# Nanobody replacements against a bacterial addiction module antitoxin

The target is a bacterial addiction module antitoxin, possibly a single domain of it.

Target sequence: MTNQRIIQVLASATFKRNLRTLAKKYRSIRDDIQPMIEQLEQGELPGDQIPSIGYTVFKLRVRNSDIQKGKSGGYRLIYYVKTATAIILLTIYTKSEQVDMAVKDIQSIITDYEQQ

Starting nanobody, numbered sequentially rather than by an antibody scheme: QVQLVETGGGLVQPGGSLKLSCAASGSTSNIQLMGWYRQAPGKQRELVATMGRSGSINSEDSVKGRFTISRDNAKNTVYLQMNSLKPEDTAVYYCNAIVAGSPARSYWGQGTQVTVSS

Co-folded model of the target and the binder:
């Protein structure tokens, strides 16, 4: 019964812009994130839920294969479960660019996406 | 683990109304999103309406103004009030819940049939 669903993984303008910028510095980024995209398309919801944000939002770490420092310096990816069949990639960044993402910034990305 | 039970489906004439209920039981404290989806014969399952923990609502354009999602938090139950029903609304209606955890999980009910026909 449930195996007939197609889960659509879409991206915000912020995610697309940040991905393009990171790809100039880290040439393997698209390959690094692809397994996570496939997990989402299969109905898995990896990472940790961000509480008290008003939306169903998850944050996860993705290994950055272009750096040698092990776990530190990997990508941080934030996604939004809009519906059971629609996932929106909200933003992606590295720890060296941004230590933390403010709740207000995440909310703004969502509201901008919803107004398109 | 969460179990979802849909009720309230049935046969109704065009222009009529139905109210669907979806009761969640089990480990319900971490439910983040609940909603209604429908699947007509030969079609893919489509969104009808969702409601997040904060009360945010997302609904399909074709049902806006006719269908209203609401909830009773004390009963862990979400409702779909369906007004001005059309033959095109005929489908099996499914409830879904997204439950936070490590990993988070998506749960579906078994569905309830809604048939709009004279």
């Amino acid at each position: 019964m449930t195996n007939q669903r197609i889960i659509q993984v879409l991206a915000s303008a912020t995610f697309k812009r940040n991905l393009r910028t990171l790809a100039k510095k880290y040439r393997s980024i698209r390959d690094d994130i692809q397994p996570m995209i496939e997990q989402l398309e299969q109905g898995e919801l990896p990472g940790d839920q961000i509480p008290s944000i008003g939306y169903t939002v998850f944050k996860l770490r993705v290994r950055n294969s272009d750096i040698q420092k092990g776990k530190s310096g990997g990508y941080r990816l934030i996604y939004y479960v809009k519906t059971a069949t629609a996932i929106i990639l909200l933003t992606i960044y590295t720890k060296s660019e941004q230590v933390d993402m403010a709740v207000k910034d995440i909310q703004s990305i969502i509201t901008d996406y919803e107004q398109q | 683990q969460v179990q979802l039970v849909e009720t309230g489906g049935g046969l109704v004439q065009p222009g009529g109304s139905l109210k669907l209920s979806c009761a969640a039981s089990g480990s319900t404290s971490n439910i983040q999103l609940m909603g209604w989806y429908r699947q007509a014969p030969g079609k893919q399952r489509e969104l009808v309406a969702t409601m997040g923990r904060s009360g945010s609502i997302n609904s399909e354009d074709s049902v806006k103004g006719r269908f209203t999602i609401s909830r009773d938090n004390a009963k862990n139950t979400v409702y779909l009030q369906m007004n001005s029903l059309k033959p095109e609304d005929t489908a099996v209606y499914y409830c879904n819940a997204i439950v936070a955890g490590s990993p988070a999980r998506s749960y579906w009910g078994q569905g309830t049939q809604v048939t709009v026909s004279s």

Every structure and every verdict on binding here comes from computational prediction, not from measurement.

## Trial 1

How does N58L, in CDR2, compare with the starting design?

Prediction: The calculation strongly disfavors it. Binder N58 only grazes target K82 and T83, and with leucine the complex cannot be modelled reliably. So light a contact explains little, though this spot may prefer a polar side chain. The starting design remains the incumbent, the best so far.

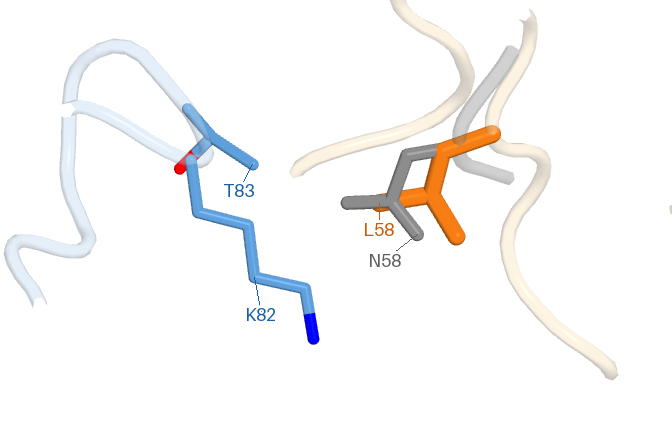
N58L overlaid on the earlier pose near target K82 and T83, with the old side chain gray, the new one orange and target residues blue. Throughout, dashed lines are the polar contacts of just the one model drawn; the text follows the consensus of the predictions, so the two can differ.

## Trial 2

What happens when L33V in CDR1 is paired with G101N in CDR3?

Prediction: The pair is strongly disfavored and is dropped. Binder L33 rests against target T83, while G101 merely brushes target G47; the variant has no dependable placement. Valine shortens a contacting side chain and asparagine restricts a flexible loop position, so either could be responsible.

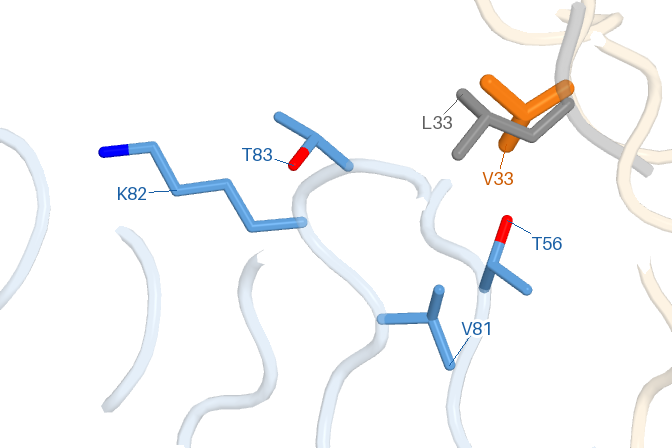
L33V overlaid on the earlier pose, with target T56, V81, K82 and T83.

## Trial 3

How do Q32N in CDR1 and I98V in CDR3 fare together?

Prediction: They are predicted to be highly deleterious. In the incumbent, binder Q32 hydrogen-bonds to target Q49 and lies against it, and I98 meets the hydrophobic target residues L45 and V81. The variant's binding mode is uncertain. Each replacement removes one carbon and may leave a contact out of reach, but this trial cannot separate them.

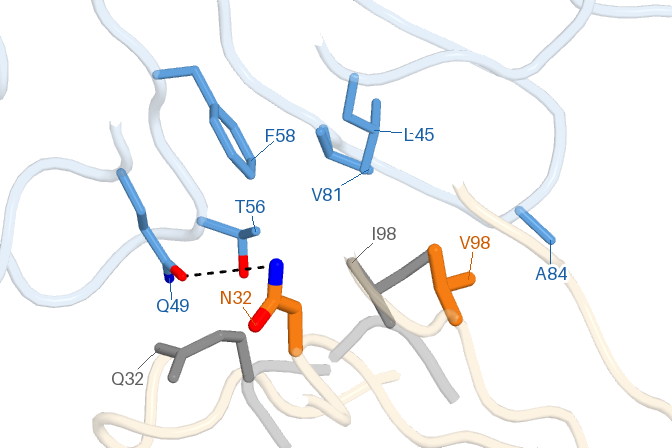
Q32N and I98V among target L45, Q49, T56, F58, V81 and A84.

## Trial 4

What does L33G do on its own?

Prediction: The incumbent is favored by a wide margin. Glycine removes the side chain that touches target T83, and no trustworthy complex emerges. Lost nonpolar contact is a plausible cause, as is a looser backbone in CDR1.

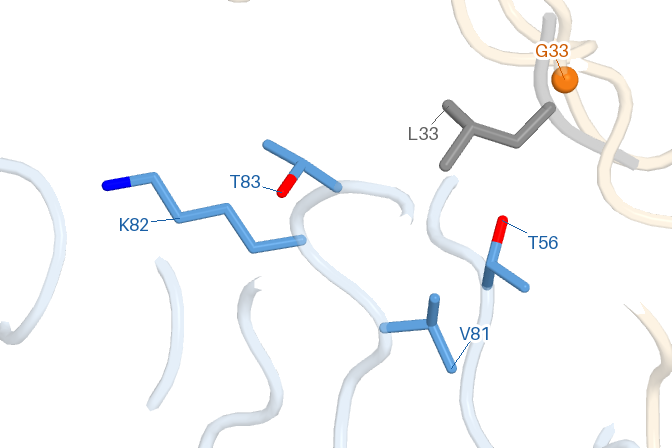
L33G overlaid on the earlier pose, with target T56, V81, K82 and T83.

## Trial 5

What is the effect of S102F in CDR3?

Prediction: This replacement is predicted to be severely deleterious. Binder S102 makes only glancing contact with target D48, and the phenylalanine variant cannot be placed with confidence. A large nonpolar ring may be a poor neighbor for an acidic residue, although the contacts do not establish that.

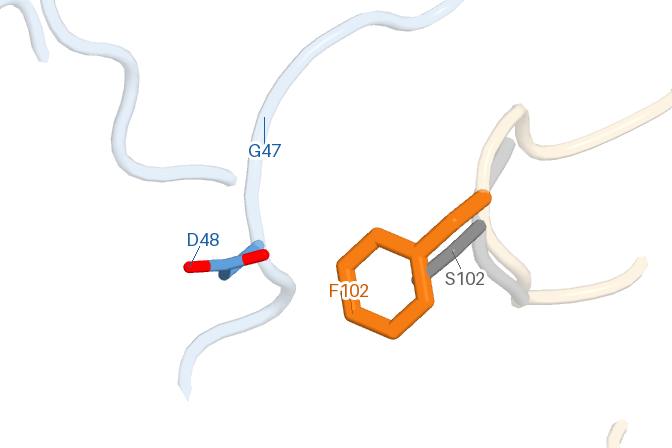
S102F beside target G47 and D48.

## Trial 6

How does S54N, in CDR2, compare with the incumbent?

Prediction: The calculation strongly favors it, and it becomes the incumbent. Binder S54 hydrogen-bonds to the backbone of target G54. Asparagine keeps a hydrogen bond there and also settles against that residue. Because glycine has no side chain, its backbone is accessible, and the somewhat larger amide probably covers it better than serine's hydroxyl does.

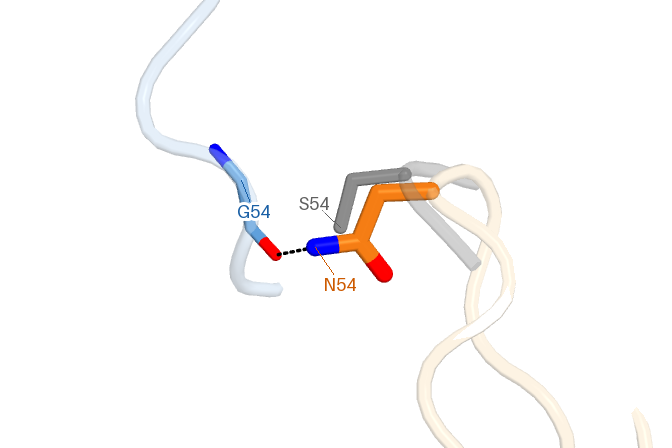
S54N beside target G54.

## Trial 7

With N54 in place, what follows from Q32H in CDR1?

Prediction: A large loss is predicted, so Q32 stays. The binder's glutamine both touches and hydrogen-bonds to target Q49, whereas histidine yields no reliable arrangement. Histidine can form hydrogen bonds too, but its rigid ring may not reproduce the reach and angle of a flexible amide.

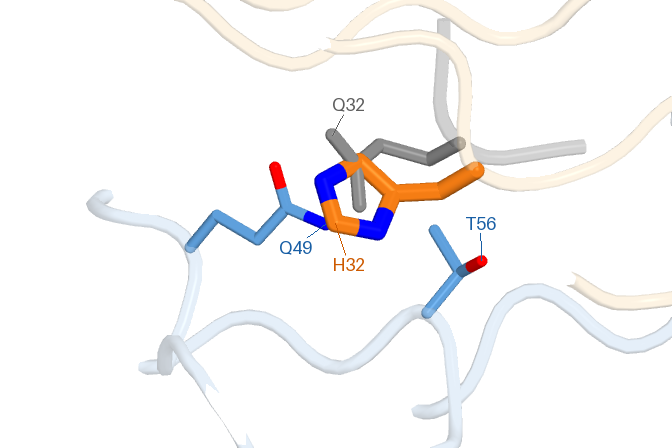
Q32H near target Q49 and T56.

## Trial 8

What comes of combining N54Q in CDR2 with I98K in CDR3?

Prediction: The combination is heavily disfavored, and the incumbent stands. Binder N54 fits against the backbone of target G54, and I98 against target L45 and V81; the variant's position is unresolved. Glutamine may overshoot the first contact, and lysine brings a charge to a hydrophobic patch. Neither can be blamed separately.

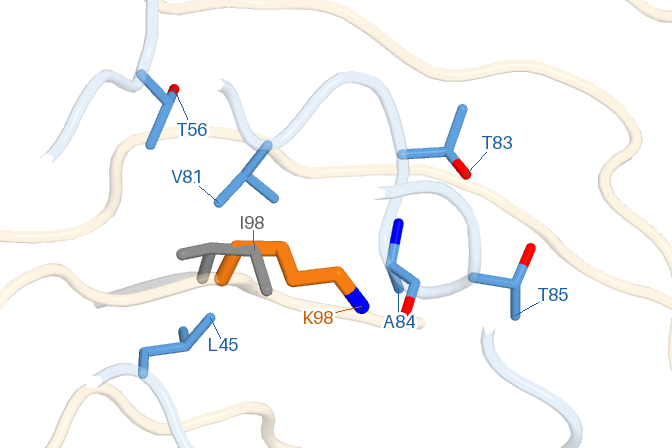
I98K overlaid on the earlier pose, with target L45, T56, V81, T83, A84 and T85.

## Trial 9

How does A104L, in CDR3, fare?

Prediction: It is predicted to be markedly deleterious. Binder A104 sits against target L45 and F58, yet the leucine variant finds no convincing fit. Those hydrophobic neighbors might seem to invite a larger nonpolar group, but the space may not suit leucine's shape.

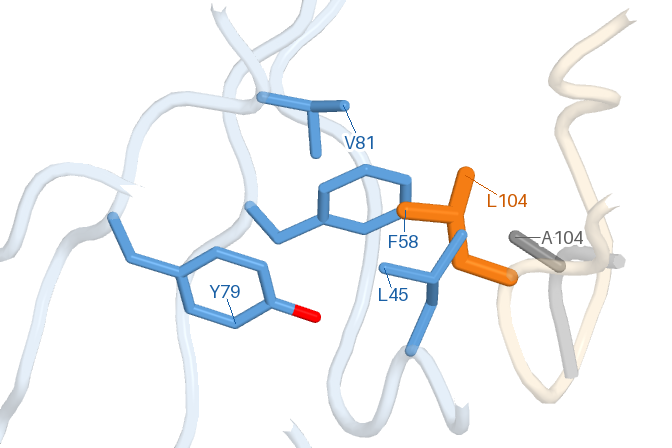
A104L overlaid on the earlier pose, with target L45, F58, Y79 and V81.

## Trial 10

What results from L33Q in CDR1 together with N54D in CDR2?

Prediction: The calculation strongly disfavors the pair. Binder L33 contacts target T83 and N54 hydrogen-bonds to the backbone of target G54, but the variant gives no reliable complex. Glutamine makes a nonpolar contact polar, while aspartate trades the amide's hydrogen-bond donor for a negative charge. Either or both could matter.

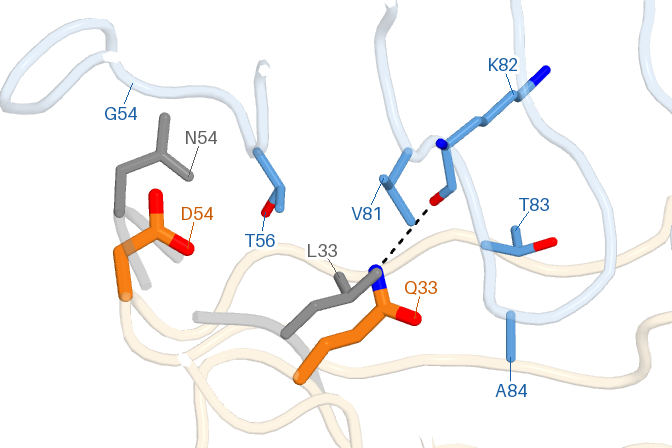
L33Q and N54D with target G54, T56, V81, K82, T83 and A84.

## Trial 11

What does I98L, an exchange of isomers in CDR3, do?

Prediction: It is strongly disfavored, and isoleucine stays. Binder I98 nestles against target L45 and V81, while the leucine variant cannot be confidently positioned. The two side chains match in size and differ in where they branch, which suggests that this patch selects for shape as well as hydrophobicity.

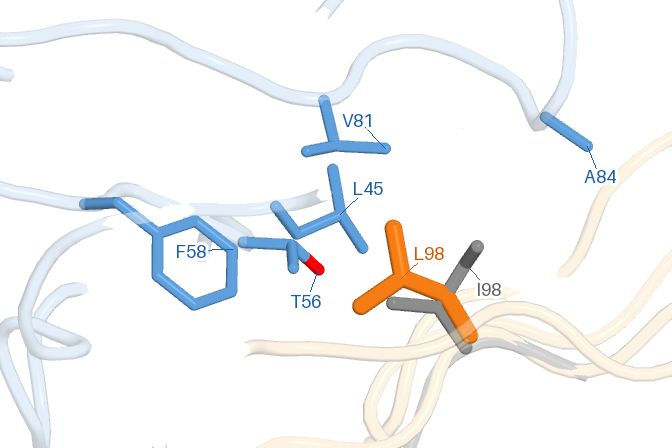
I98L overlaid on the earlier pose, with target L45, T56, F58, V81 and A84.

## Trial 12

How does A104S compare with the incumbent?

Prediction: Serine is predicted to be highly deleterious. The binder's alanine offers a methyl group to target L45 and F58, and adding a hydroxyl leaves the binding mode in doubt. One possibility is that so short a polar group lands among nonpolar side chains without reaching a hydrogen-bond partner.

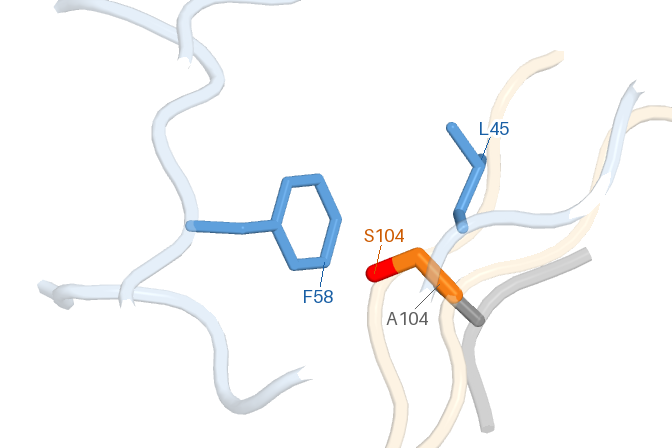
A104S beside target L45 and F58.

## Trial 13

What happens with I98V alone?

Prediction: The calculation disfavors it by a large margin. Valine keeps isoleucine's branch point but lacks its terminal carbon, and the contacts with target L45 and V81 give way to an uncertain model. Together with the leucine result, this suggests that both length and branching matter. I98V could therefore account for the outcome of trial 3, leaving the effect of Q32N unknown.

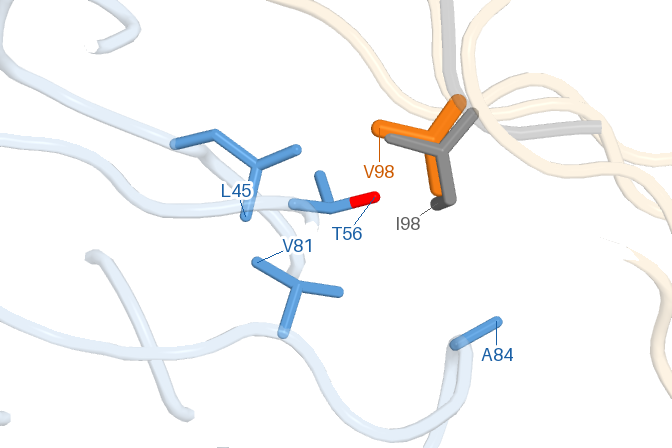
I98V with target L45, T56, V81 and A84.

## Trial 14

How do N58Q in CDR2 and A104N in CDR3 fare together?

Prediction: The pair is predicted to be beneficial, and both replacements enter the incumbent. Binder Q58 lies against target K82, which N58 only skimmed. Binder N104 preserves alanine's contacts with target L45 and F58 and adds hydrogen bonds to the backbone of L45 and G47. Elsewhere, binder A100 gains contact with target Q49.

Asparagine may reach backbone partners that serine cannot and that leucine has no polar group to use. Glutamine's extra length plausibly helps at position 58, but the credit cannot be divided between the two.

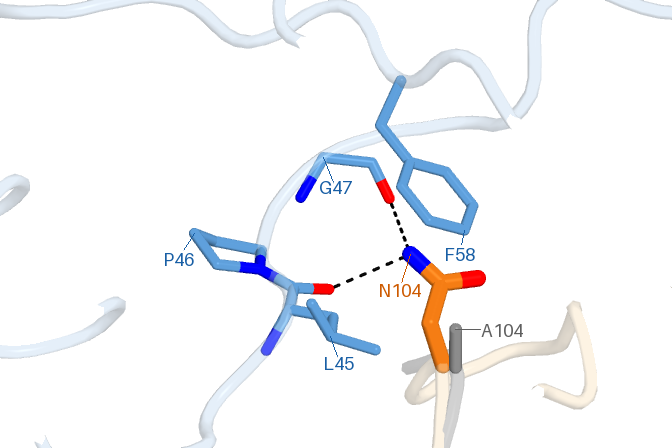
A104N with target L45, P46, G47 and F58.

## Trial 15

What is the effect of N104V on this incumbent?

Prediction: It is strongly disfavored, so N104 is retained. Valine has no side-chain group to replace the hydrogen bonds to the backbone of target L45 and G47, and the model no longer settles on a credible complex. Its branching may also crowd target L45 and F58. This supports a role for the amide, without showing what Q58 contributes.

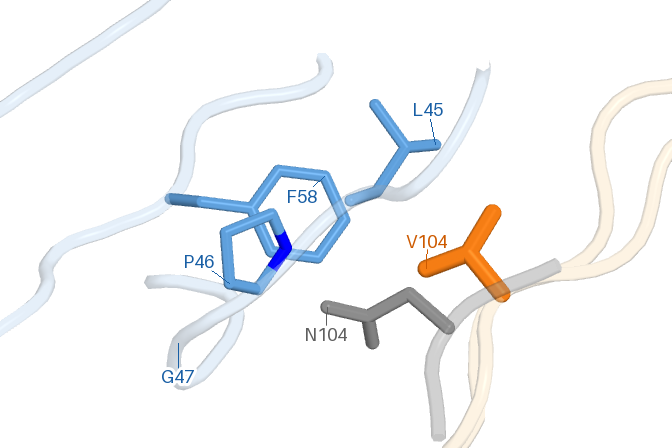
N104V with target L45, P46, G47 and F58.

## Trial 16

How does R105G, in CDR3, compare with the incumbent?

Prediction: The calculation favors it, and it is carried forward. Binder position 105 hardly touches target L45 as either arginine or glycine, so the local contacts do not explain the gain. Farther away, binder L33 comes back into contact with target T83. Removing a bulky charged side chain, or freeing the backbone, may let the nanobody seat better.

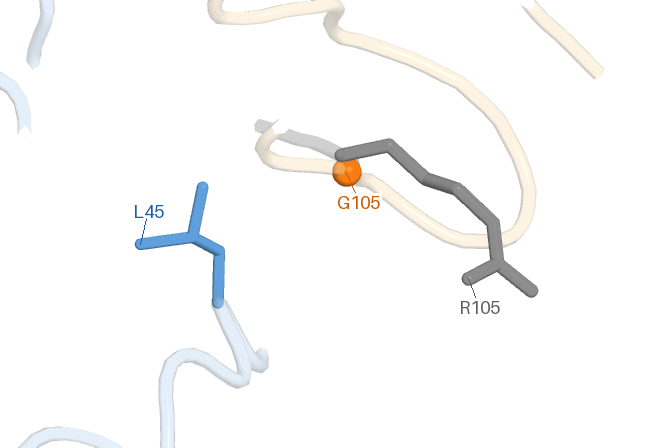
R105G near target L45.

## Trial 17

What follows from G105D?

Prediction: Aspartate is predicted to be severely deleterious, and glycine stays. Binder G105 has only marginal contact with target L45, and the variant cannot be placed dependably. Glycine is thus favored over residues of both charges, perhaps because the loop benefits from flexibility or from having no side chain here.

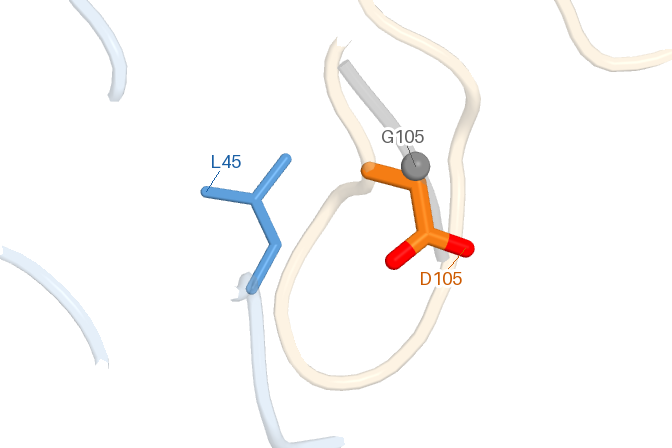
G105D overlaid on the earlier pose near target L45.

## The final design

The best design is the incumbent from trial 16, carrying S54N, N58Q, A104N and R105G. The calculation strongly favors it over the start and models its interface with confidence.

Final sequence: QVQLVETGGGLVQPGGSLKLSCAASGSTSNIQLMGWYRQAPGKQRELVATMGRNGSIQSEDSVKGRFTISRDNAKNTVYLQMNSLKPEDTAVYYCNAIVAGSPNGSYWGQGTQVTVSS

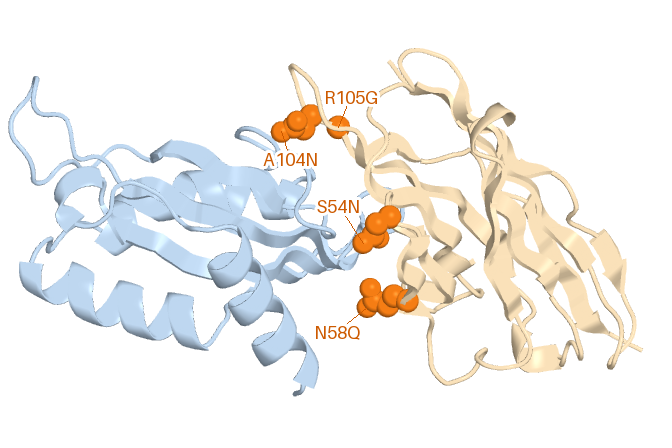
The whole final complex, with the target pale blue, the binder pale orange and the side chains that differ from the start as orange spheres.

## What this target wants from a binder

The predictions favor amides that reach the target's backbone. Binder N54, the one large gain traced to a single replacement, hydrogen-bonds to target G54. Binder N104 bonds to target L45 and G47 while resting against L45 and F58. In the final model, binder Q58 also bonds to the backbone of target K82, although its benefit is never isolated. A further amide, binder Q32, hydrogen-bonds to the side chain of target Q49 and touches T56.

The favored nonpolar contacts are closely fitted: isoleucine at binder position 98 against target L45, V81 and A84, and leucine at 33 against target T83. Binder Y37, L47, N96 and W108 surround target T83 through T85, and A100 meets target Q49, but these positions are untested. At binder position 105, which scarcely meets the target, glycine is preferred.

The predictions argue against even conservative replacements of binder I98, against leucine, valine or serine at 104, and against glycine at 33, histidine at 32 and a charge at 105. Large hydrophobic groups at the lightly contacting positions 58 and 102 are disfavored too. Overall, they favor keeping the existing nonpolar fit and adding neutral hydrogen-bonding groups of the right length around it.